A nanobody against the ATP synthase epsilon chain

The target was the ATP synthase epsilon chain from the PVC group of bacteria: MSFQCTIVTPEQQLLDQTVTQAILPAHDGQIGILTSRAPLLVKLGLGKLQIDLAGGKRQTYLVDGGIAQMKDNKLTVLTSAAWAPQDIDAAAARAEYDEALNAKPSDQRGVQDRQRKLNRAKMKQEMAGAK

The starting binder was a nanobody, numbered here sequentially along its chain: QVQLVESGGGLVQAGGSLRLACIASGRTSSVNMRAWFRQAPGKEREFVAAIIVMVGLTYYGESVKGRFTISRDNAKNTVYLQMNRLKPEDTAVYFCAAAKDVSAEFRSSDFYDFWGQGTQVTVSS

Computed backbone of the complex, before any changes:
Amino acid sequence: MSFQCTIVTPEQQLLDQTVTQAILPAHDGQIGILTSRAPLLVKLGLGKLQIDLAGGKRQTYLVDGGIAQMKDNKLTVLTSAAWAPQDIDAAAARAEYDEALNAKPSDQRGVQDRQRKLNRAKMKQEMAGAK
Amino acid sequence: QVQLVESGGGLVQAGGSLRLACIASGRTSSVNMRAWFRQAPGKEREFVAAIIVMVGLTYYGESVKGRFTISRDNAKNTVYLQMNRLKPEDTAVYFCAAAKDVSAEFRSSDFYDFWGQGTQVTVSS
């Protein structure tokens, strides 16, 4: 019992494989995807996207926004950015965190943007450390 | 049923700018992807840009990246293409397109369900 899962960023296609389950970081919480799931279309937030492959192997990605559609037994994830753990440089993620921490935003939009950057850099560090 | 109407085409000198608009009408709430394609005489239709209506995520063809910007005004059911630093090679008929679904194949013209009539853009040297 499986379905096709495709993950795409503006720059590349990161995944196009058959999976048994996915857990998506929807804007307002996690959502599980299985082969018999009803059609859905959801906004993605910042968070961990987990997929389960045949044989019980599990892969994770950090995704930052976008949209996911489950239809016709195919999960399509279009995101503005995604990272696999092996592609994350922990030192660069720490530098990214420090840069965001030192920012001095002047309005509420800037404050929210800074917090998102801090959260993203922290998640990158956690994922690179957990390897 | 969705109808698309392009506007804003014309003649412009190289290095200039032009803004295209595409107004959608009909059952527009069912549309999740909007895009621009272009076709020069004797050539295949080329992907220019796409936007996911719900979240504002954008994609660009390599030949226009950095020069063109796709944007949306959901209240007006309108998608725009801001074209800067135009080159003679940008001369083409520009078509807007729309699809009900999202897909990794959004660069393919075959993915899109609805099309406009096209607007001519001519860039003189």
């Amino acid at each position: 019992m499986s379905f096709q899962c495709t993950i795409v960023t503006p720059e590349q296609q990161l995944l196009d494989q058959t999976v048994t389950q996915a857990i998506l970081p929807a804007h307002d919480g996690q959502i599980g995807i299985l082969t018999s799931r009803a059609p859905l279309l959801v906004k993605l937030g910042l968070g961990k996207l987990q997929i389960d492959l045949a044989g019980g192997k599990r892969q994770t990605y950090l995704v930052d926004g976008g949209i996911a559609q489950m239809k016709d037994n195919k999960l399509t994830v279009l995101t503005s950015a995604a990272w696999a753990p092996q592609d994350i440089d922990a030192a660069a993620a720490r530098a990214e965190y420090d840069e965001a921490l030192n920012a001095k935003p002047s309005d509420q939009r800037g404050v929210q943007d800074r917090q998102r950057k801090l959260n993203r850099a922290k998640m990158k560090q956690e994922m690179a450390g957990a390897k | 049923q969705v109808q698309l109407v392009e506007s804003g085409g014309g003649l412009v000198q190289a290095g200039g700018s032009l803004r295209l608009a595409c107004i959608a009408s009909g059952r527009t709430s069912s549309v999740n992807m909007r895009a621009w394609f272009r076709q020069a005489p004797g050539k295949e239709r080329e992907f220019v840009a796409a936007i996911i209506v719900m979240v504002g995520l954008t994609y660009y063809g390599e030949s226009v990246k950095g020069r063109f910007t796709i944007s949306r005004d959901n209240a007006k059911n309108t998608v725009y293409l801001q074209m800067n630093r135009l080159k003679p090679e940008d001369t083409a008929v520009y078509f807007c397109a729309a699809a009900k679904d999202v897909s990794a194949e959004f660069r393919s013209s075959d993915f899109y369900d609805f099309w406009g009539q096209g607007t001519q853009v001519t860039v003189s040297s």

The site lay mostly on the target's strands, where hydrophobic Leu41, Ile67 and Leu78 were accompanied by Lys43, Gln69 and Lys71, with Pro10 in a loop. The binder met it with CDR2 and CDR3. All structures and binding outcomes below were computed predictions, not measurements.

The first variant changed binder Ile52 to Met and Val55 to Tyr. Ile52 had rested on target Ile67 and Leu78, and Val55 on Lys43 and Gly66. With these applied, predicted binding was reduced. Met52 kept the same partners, but Tyr55 left Lys43 for Gly65 and Gly66, and binder Met54 also lost Lys43, suggesting that the ring fitted poorly.

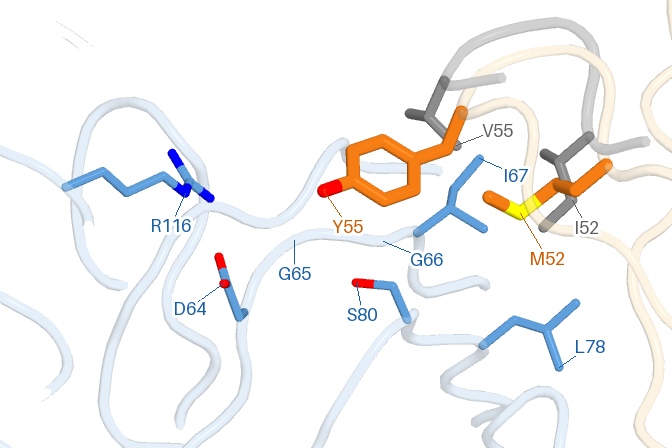
Val55 to Tyr and Ile52 to Met near target Gly66, Ile67 and Leu78, with old side chains gray, new ones orange and target residues blue. Here and below, any dashes link polar atoms that lie close in one sampled model; a bond that most other predictions lack is treated as absent in the text.

Next, Ile52 went to Val, and Met54, which lay against target Leu41, Lys43 and Ile67, went to Glu. The modelled interaction was favoured, and this became the running best. Val52 kept Ile67, while binder Met33 and Val102 gained Leu78. Glu54 only grazed Lys43 and Ile67, though its charge may have complemented the lysine.

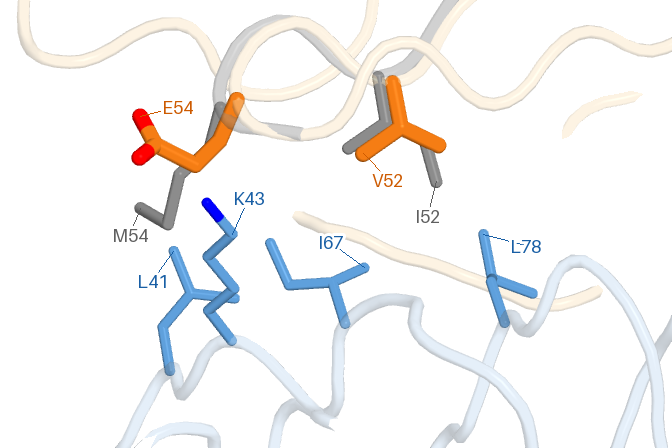
Met54 to Glu and Ile52 to Val beside target Lys43, Ile67 and Leu78.

Tyr59 to Gln and Ala104 to His replaced residues touching target Pro10 and Thr6, respectively. Predicted binding fell steeply. The binder adopted a different pose, with Gln59 hydrogen bonding to target Gln69 and the Leu40 backbone, and His104 pairing backbones with Leu41. These bonds apparently could not compensate for the original fit.

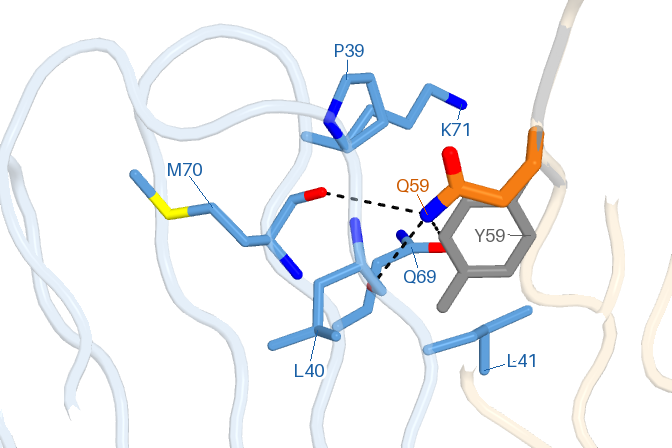
Tyr59 to Gln near target Leu40, Leu41 and Gln69, with the old binder laid onto the new pose.

Glu54 to Met, at a position just brushing target Lys43 and Ile67, accompanied Val55 to Asp, beside Lys43 and Gly66. The variant looked a far worse binder in the model. Met54 recovered its earlier contacts, while Asp55 hydrogen bonded to the Gly66 backbone but lost Lys43. Stripping water from that carboxylate may have been costly.

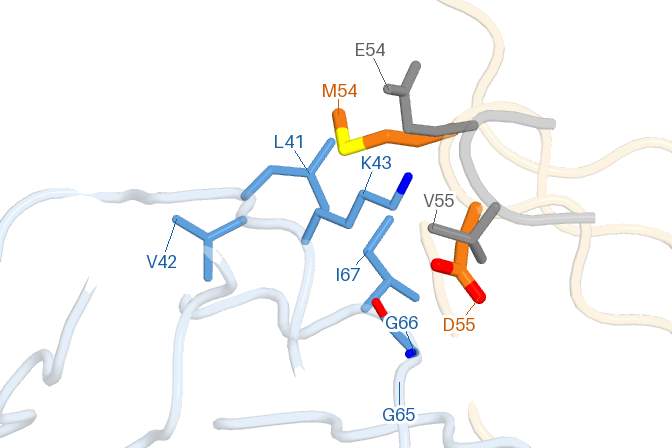
Glu54 to Met and Val55 to Asp near target Lys43, Gly66 and Ile67.

Ser103 to Trp and Arg107 to Ile altered residues at the fringe, the first near target Thr76 and Leu78, the second near Pro10. Predicted binding was greatly reduced, and no reliable pose emerged. The indole may have lacked room, although either substitution could have been responsible.

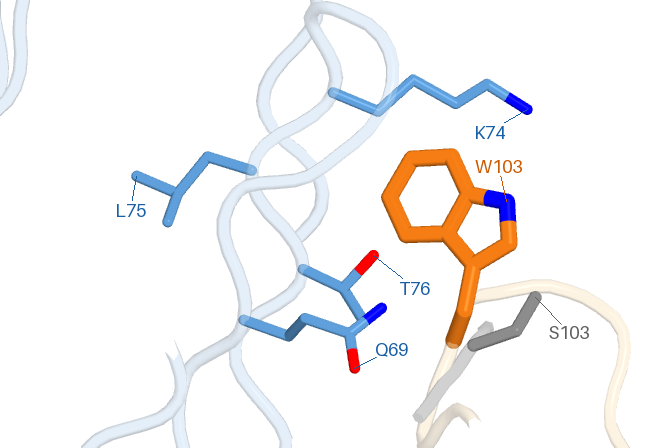
Ser103 to Trp near target Gln69 and Thr76, laid onto the earlier design's pose.

Another variant combined Leu57 to Ile, Val102 to Leu, Phe106 to Leu and Asp113 to Glu. Leu57 had touched target Leu78, Thr79 and Ser80, and Val102 had touched Ile67, Gln69 and Leu78. Phe106 had skimmed Val8 and Leu78, and Asp113 had no steady partner. The modelled interaction was favoured, making this the running best.

Leu102 kept the backbone hydrogen bond to target Gln69 and extended to Leu41 and Thr76. Leu106 settled on Leu78, Ile57 exchanged Leu78 for Pro10, and Glu113 stayed clear. Binder Asp101 gained a hydrogen bond to Gln69, although Met33 and Val52 loosened their contacts. Fuller coverage of the hydrophobic patch probably helped, but no substitution could be credited alone.

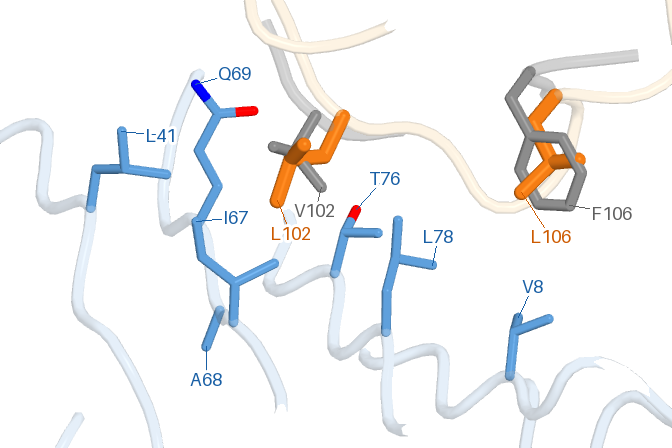
Val102 to Leu and Phe106 to Leu among target Leu41, Ile67, Gln69 and Leu78.

Val55, now against target Lys43, Gly66 and Ile67, went to Ile, while Ala104, on Thr6, went to Ser. Predicted binding went down. Both retained their partners, so the contacts did not explain the decline.

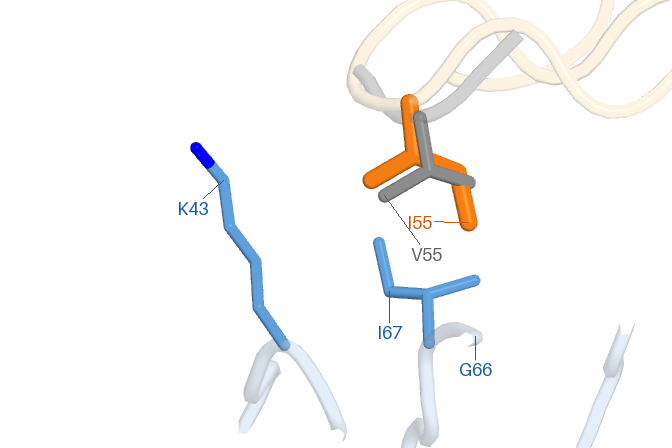
Val55 to Ile beside target Lys43, Gly66 and Ile67.

Glu54 to Gly was paired with Asp101 to Glu. Glu54 by now formed a salt bridge with target Lys43, and Asp101 bridged to Lys71 while bonding to Gln69. The variant looked a worse binder in the model. Gly54 could form no salt bridge, and Glu101 kept Lys71 but lost Gln69, perhaps because it was too long to serve both.

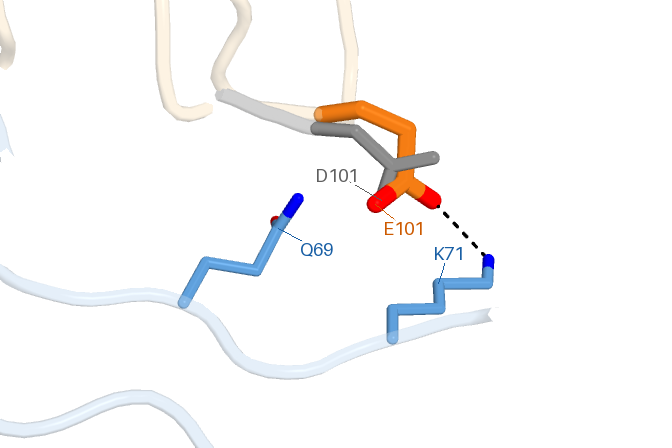
Asp101 to Glu beside target Gln69 and Lys71.

Leu102 to Glu changed the residue on the target's hydrophobic patch, and Arg107 to Tyr changed one now hydrogen bonded to the Pro10 backbone. Predicted binding was greatly reduced, with no dependable pose. Placing a charge against target Leu41, Ile67 and Leu78 was a plausible cause, as was losing the arginine's bond.

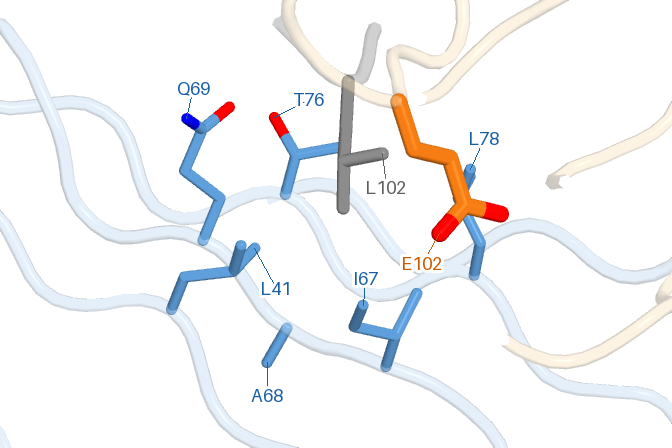
Leu102 to Glu among target Leu41, Ile67 and Leu78, laid onto the earlier design's pose.

Glu54 to Val and Leu102 to Asn replaced the partners of target Lys43 and the hydrophobic patch. The modelled interaction was strongly disfavoured, and the binder could not be placed with confidence. Valine cannot form a salt bridge, and a polar amide presumably covered the patch poorly.

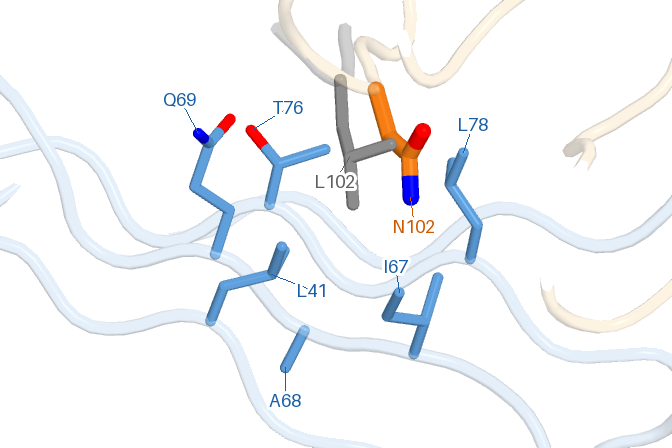
Leu102 to Asn among target Leu41, Ile67 and Leu78, laid onto the earlier design's pose.

Met33 to Ile and Ser103 to Pro involved residues in faint contact with target Leu78 and, for Ser103, Thr76. Predicted binding dropped sharply. Both contacts stayed faint, but binder Leu102 lost Leu41, Asp101 no longer packed against Gln69, and Ile57 traded Pro10 for Gly66. Proline may have distorted the CDR3 backbone.

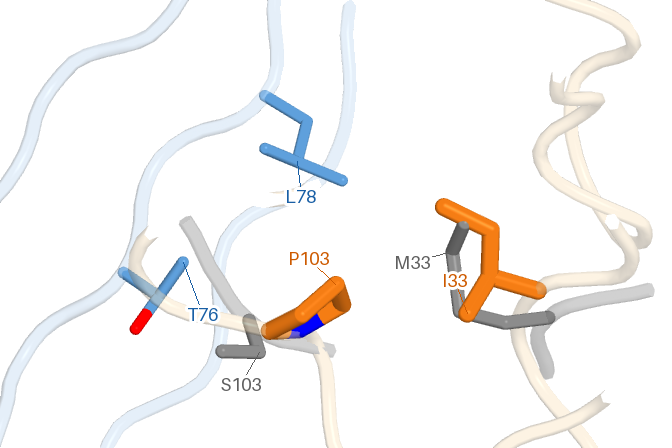
Ser103 to Pro and Met33 to Ile near target Thr76 and Leu78.

Asn32, which grazed target Leu41, went to Tyr, and Tyr59, lying on Thr9 and Pro10, went to Ile. The variant looked a worse binder in the model. Tyr32 packed against Leu41 and binder Leu102 gained Ala68, but Ile59 retained only Pro10. A flat ring may have covered this spot better.

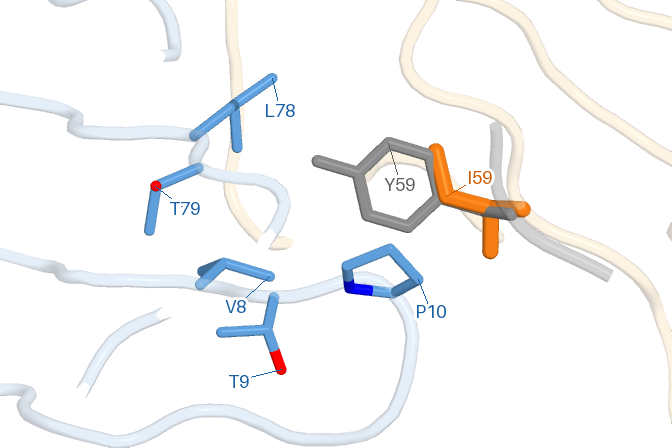
Tyr59 to Ile beside target Thr9 and Pro10.

Tyr59, on the same target pair, then went to Phe, together with Asp110 to Ser at a position without steady contact. Predicted binding was enhanced, and this became the running best. Phe59 kept Thr9 and Pro10, so the hydroxyl seemed dispensable, while Ser110 stayed away from the target. The contacts left the gain unexplained.

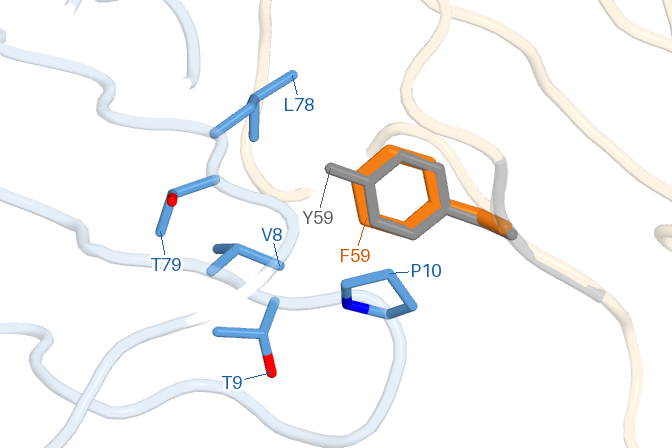
Tyr59 to Phe beside target Thr9 and Pro10.

Glu54 to Trp and Arg107 to Ile changed the residues bonded to target Lys43 and the Pro10 backbone. The modelled interaction was strongly disfavoured, leaving no credible pose. Each replacement removed a polar link, and the two losses probably compounded.

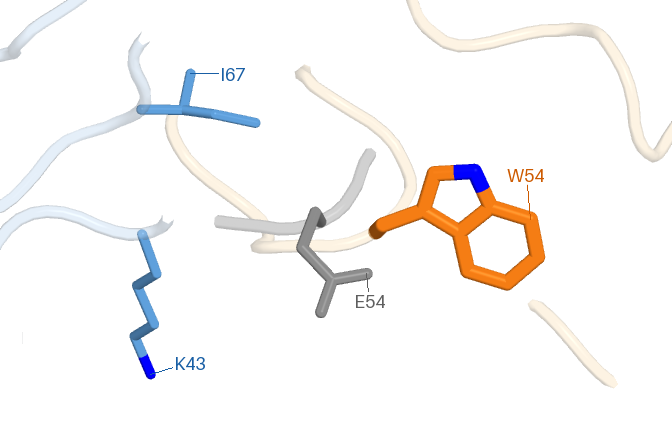
Glu54 to Trp near target Lys43 and Ile67.

Phe59 to Leu, over target Thr9 and Pro10, came with Leu102 to Tyr, on the hydrophobic patch. Predicted binding fell a long way. Leu59 lost Thr9, and Tyr102 lost Thr76 while keeping its backbone bond. Binder Val52 and Ile57 gained Leu78, but Glu54 lost its salt bridge and Asp101 lost Gln69, as though the larger residue at 102 had shifted the interface.

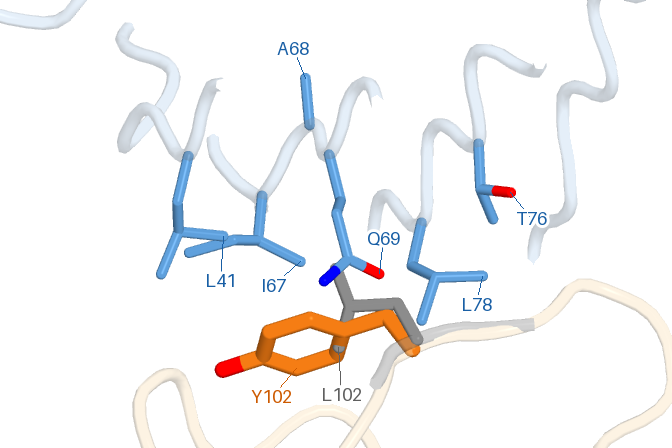
Leu102 to Tyr among target Leu41, Ile67, Thr76 and Leu78.

Val52 to Arg, Glu54 to Gln, Ile57 to Thr and Arg107 to Gln were made together. Val52 had skirted target Ile67 and Leu78, Glu54 had bridged to Lys43, Ile57 had touched Pro10, Thr79 and Ser80, and Arg107 had bonded to Pro10. The variant looked a far worse binder in the model, and its pose was unresolved. A charge beside the hydrophobic patch and a lost salt bridge were both possible causes.

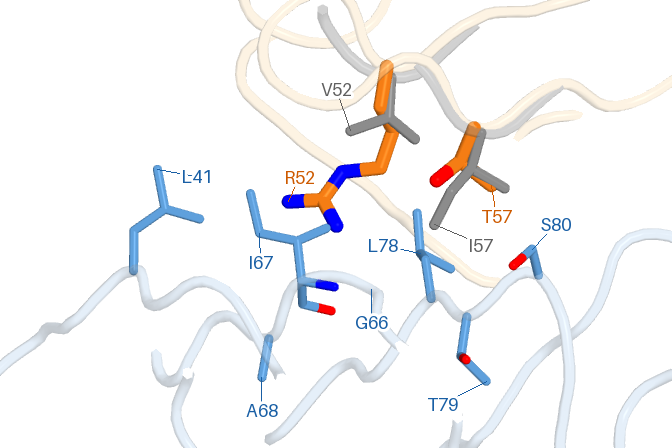
Ile57 to Thr and Val52 to Arg near target Ile67, Leu78 and Thr79, laid onto the earlier design's pose.

Met33 to Trp, at the edge of target Leu78, accompanied Asp101 to Leu, at Gln69 and Lys71. Predicted binding was greatly reduced. Trp33 and binder Ile57 packed against Leu78, while Leu106 lost it and Ala104 lost Thr6. Leu101 kept its neighbours but neither polar bond, a loss that packing apparently could not offset.

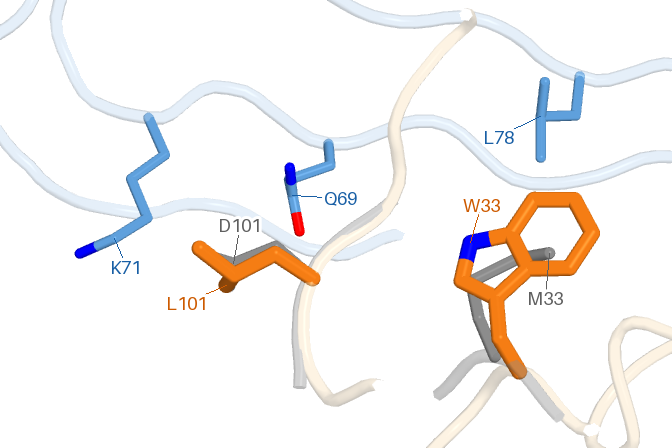
Asp101 to Leu and Met33 to Trp near target Gln69, Lys71 and Leu78.

The best design overall carried Val52, Glu54, Ile57, Phe59, Leu102, Leu106, Ser110 and Glu113. It had a confidently modelled interface and was predicted to bind far better than the start: QVQLVESGGGLVQAGGSLRLACIASGRTSSVNMRAWFRQAPGKEREFVAAIVVEVGITFYGESVKGRFTISRDNAKNTVYLQMNRLKPEDTAVYFCAAAKDLSAELRSSSFYEFWGQGTQVTVSS

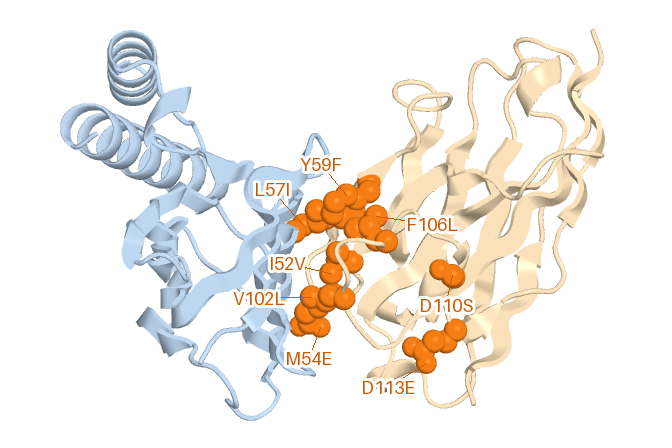
The final complex, with the target pale blue, the binder pale orange and side chains that differ from the start as orange spheres.

Although substitutions were always tested in combination, the predictions favoured a consistent pattern: an aliphatic centre with polar anchors around it. Binder Leu102 covered target Leu41, Ile67 and Leu78, supported by Leu106. Acidic Glu54 and Asp101 met target Lys43 and Lys71, with Asp101 also bonding to Gln69, and Arg107 held the Pro10 backbone. An aromatic ring at binder position 59 and Ile57 suited the region around target Pro10, and small residues suited binder positions 55, 103 and 104. The predictions argued against polar or aromatic side chains at 102, proline or bulk at 103, and giving up the charged anchors for extra hydrophobic contact.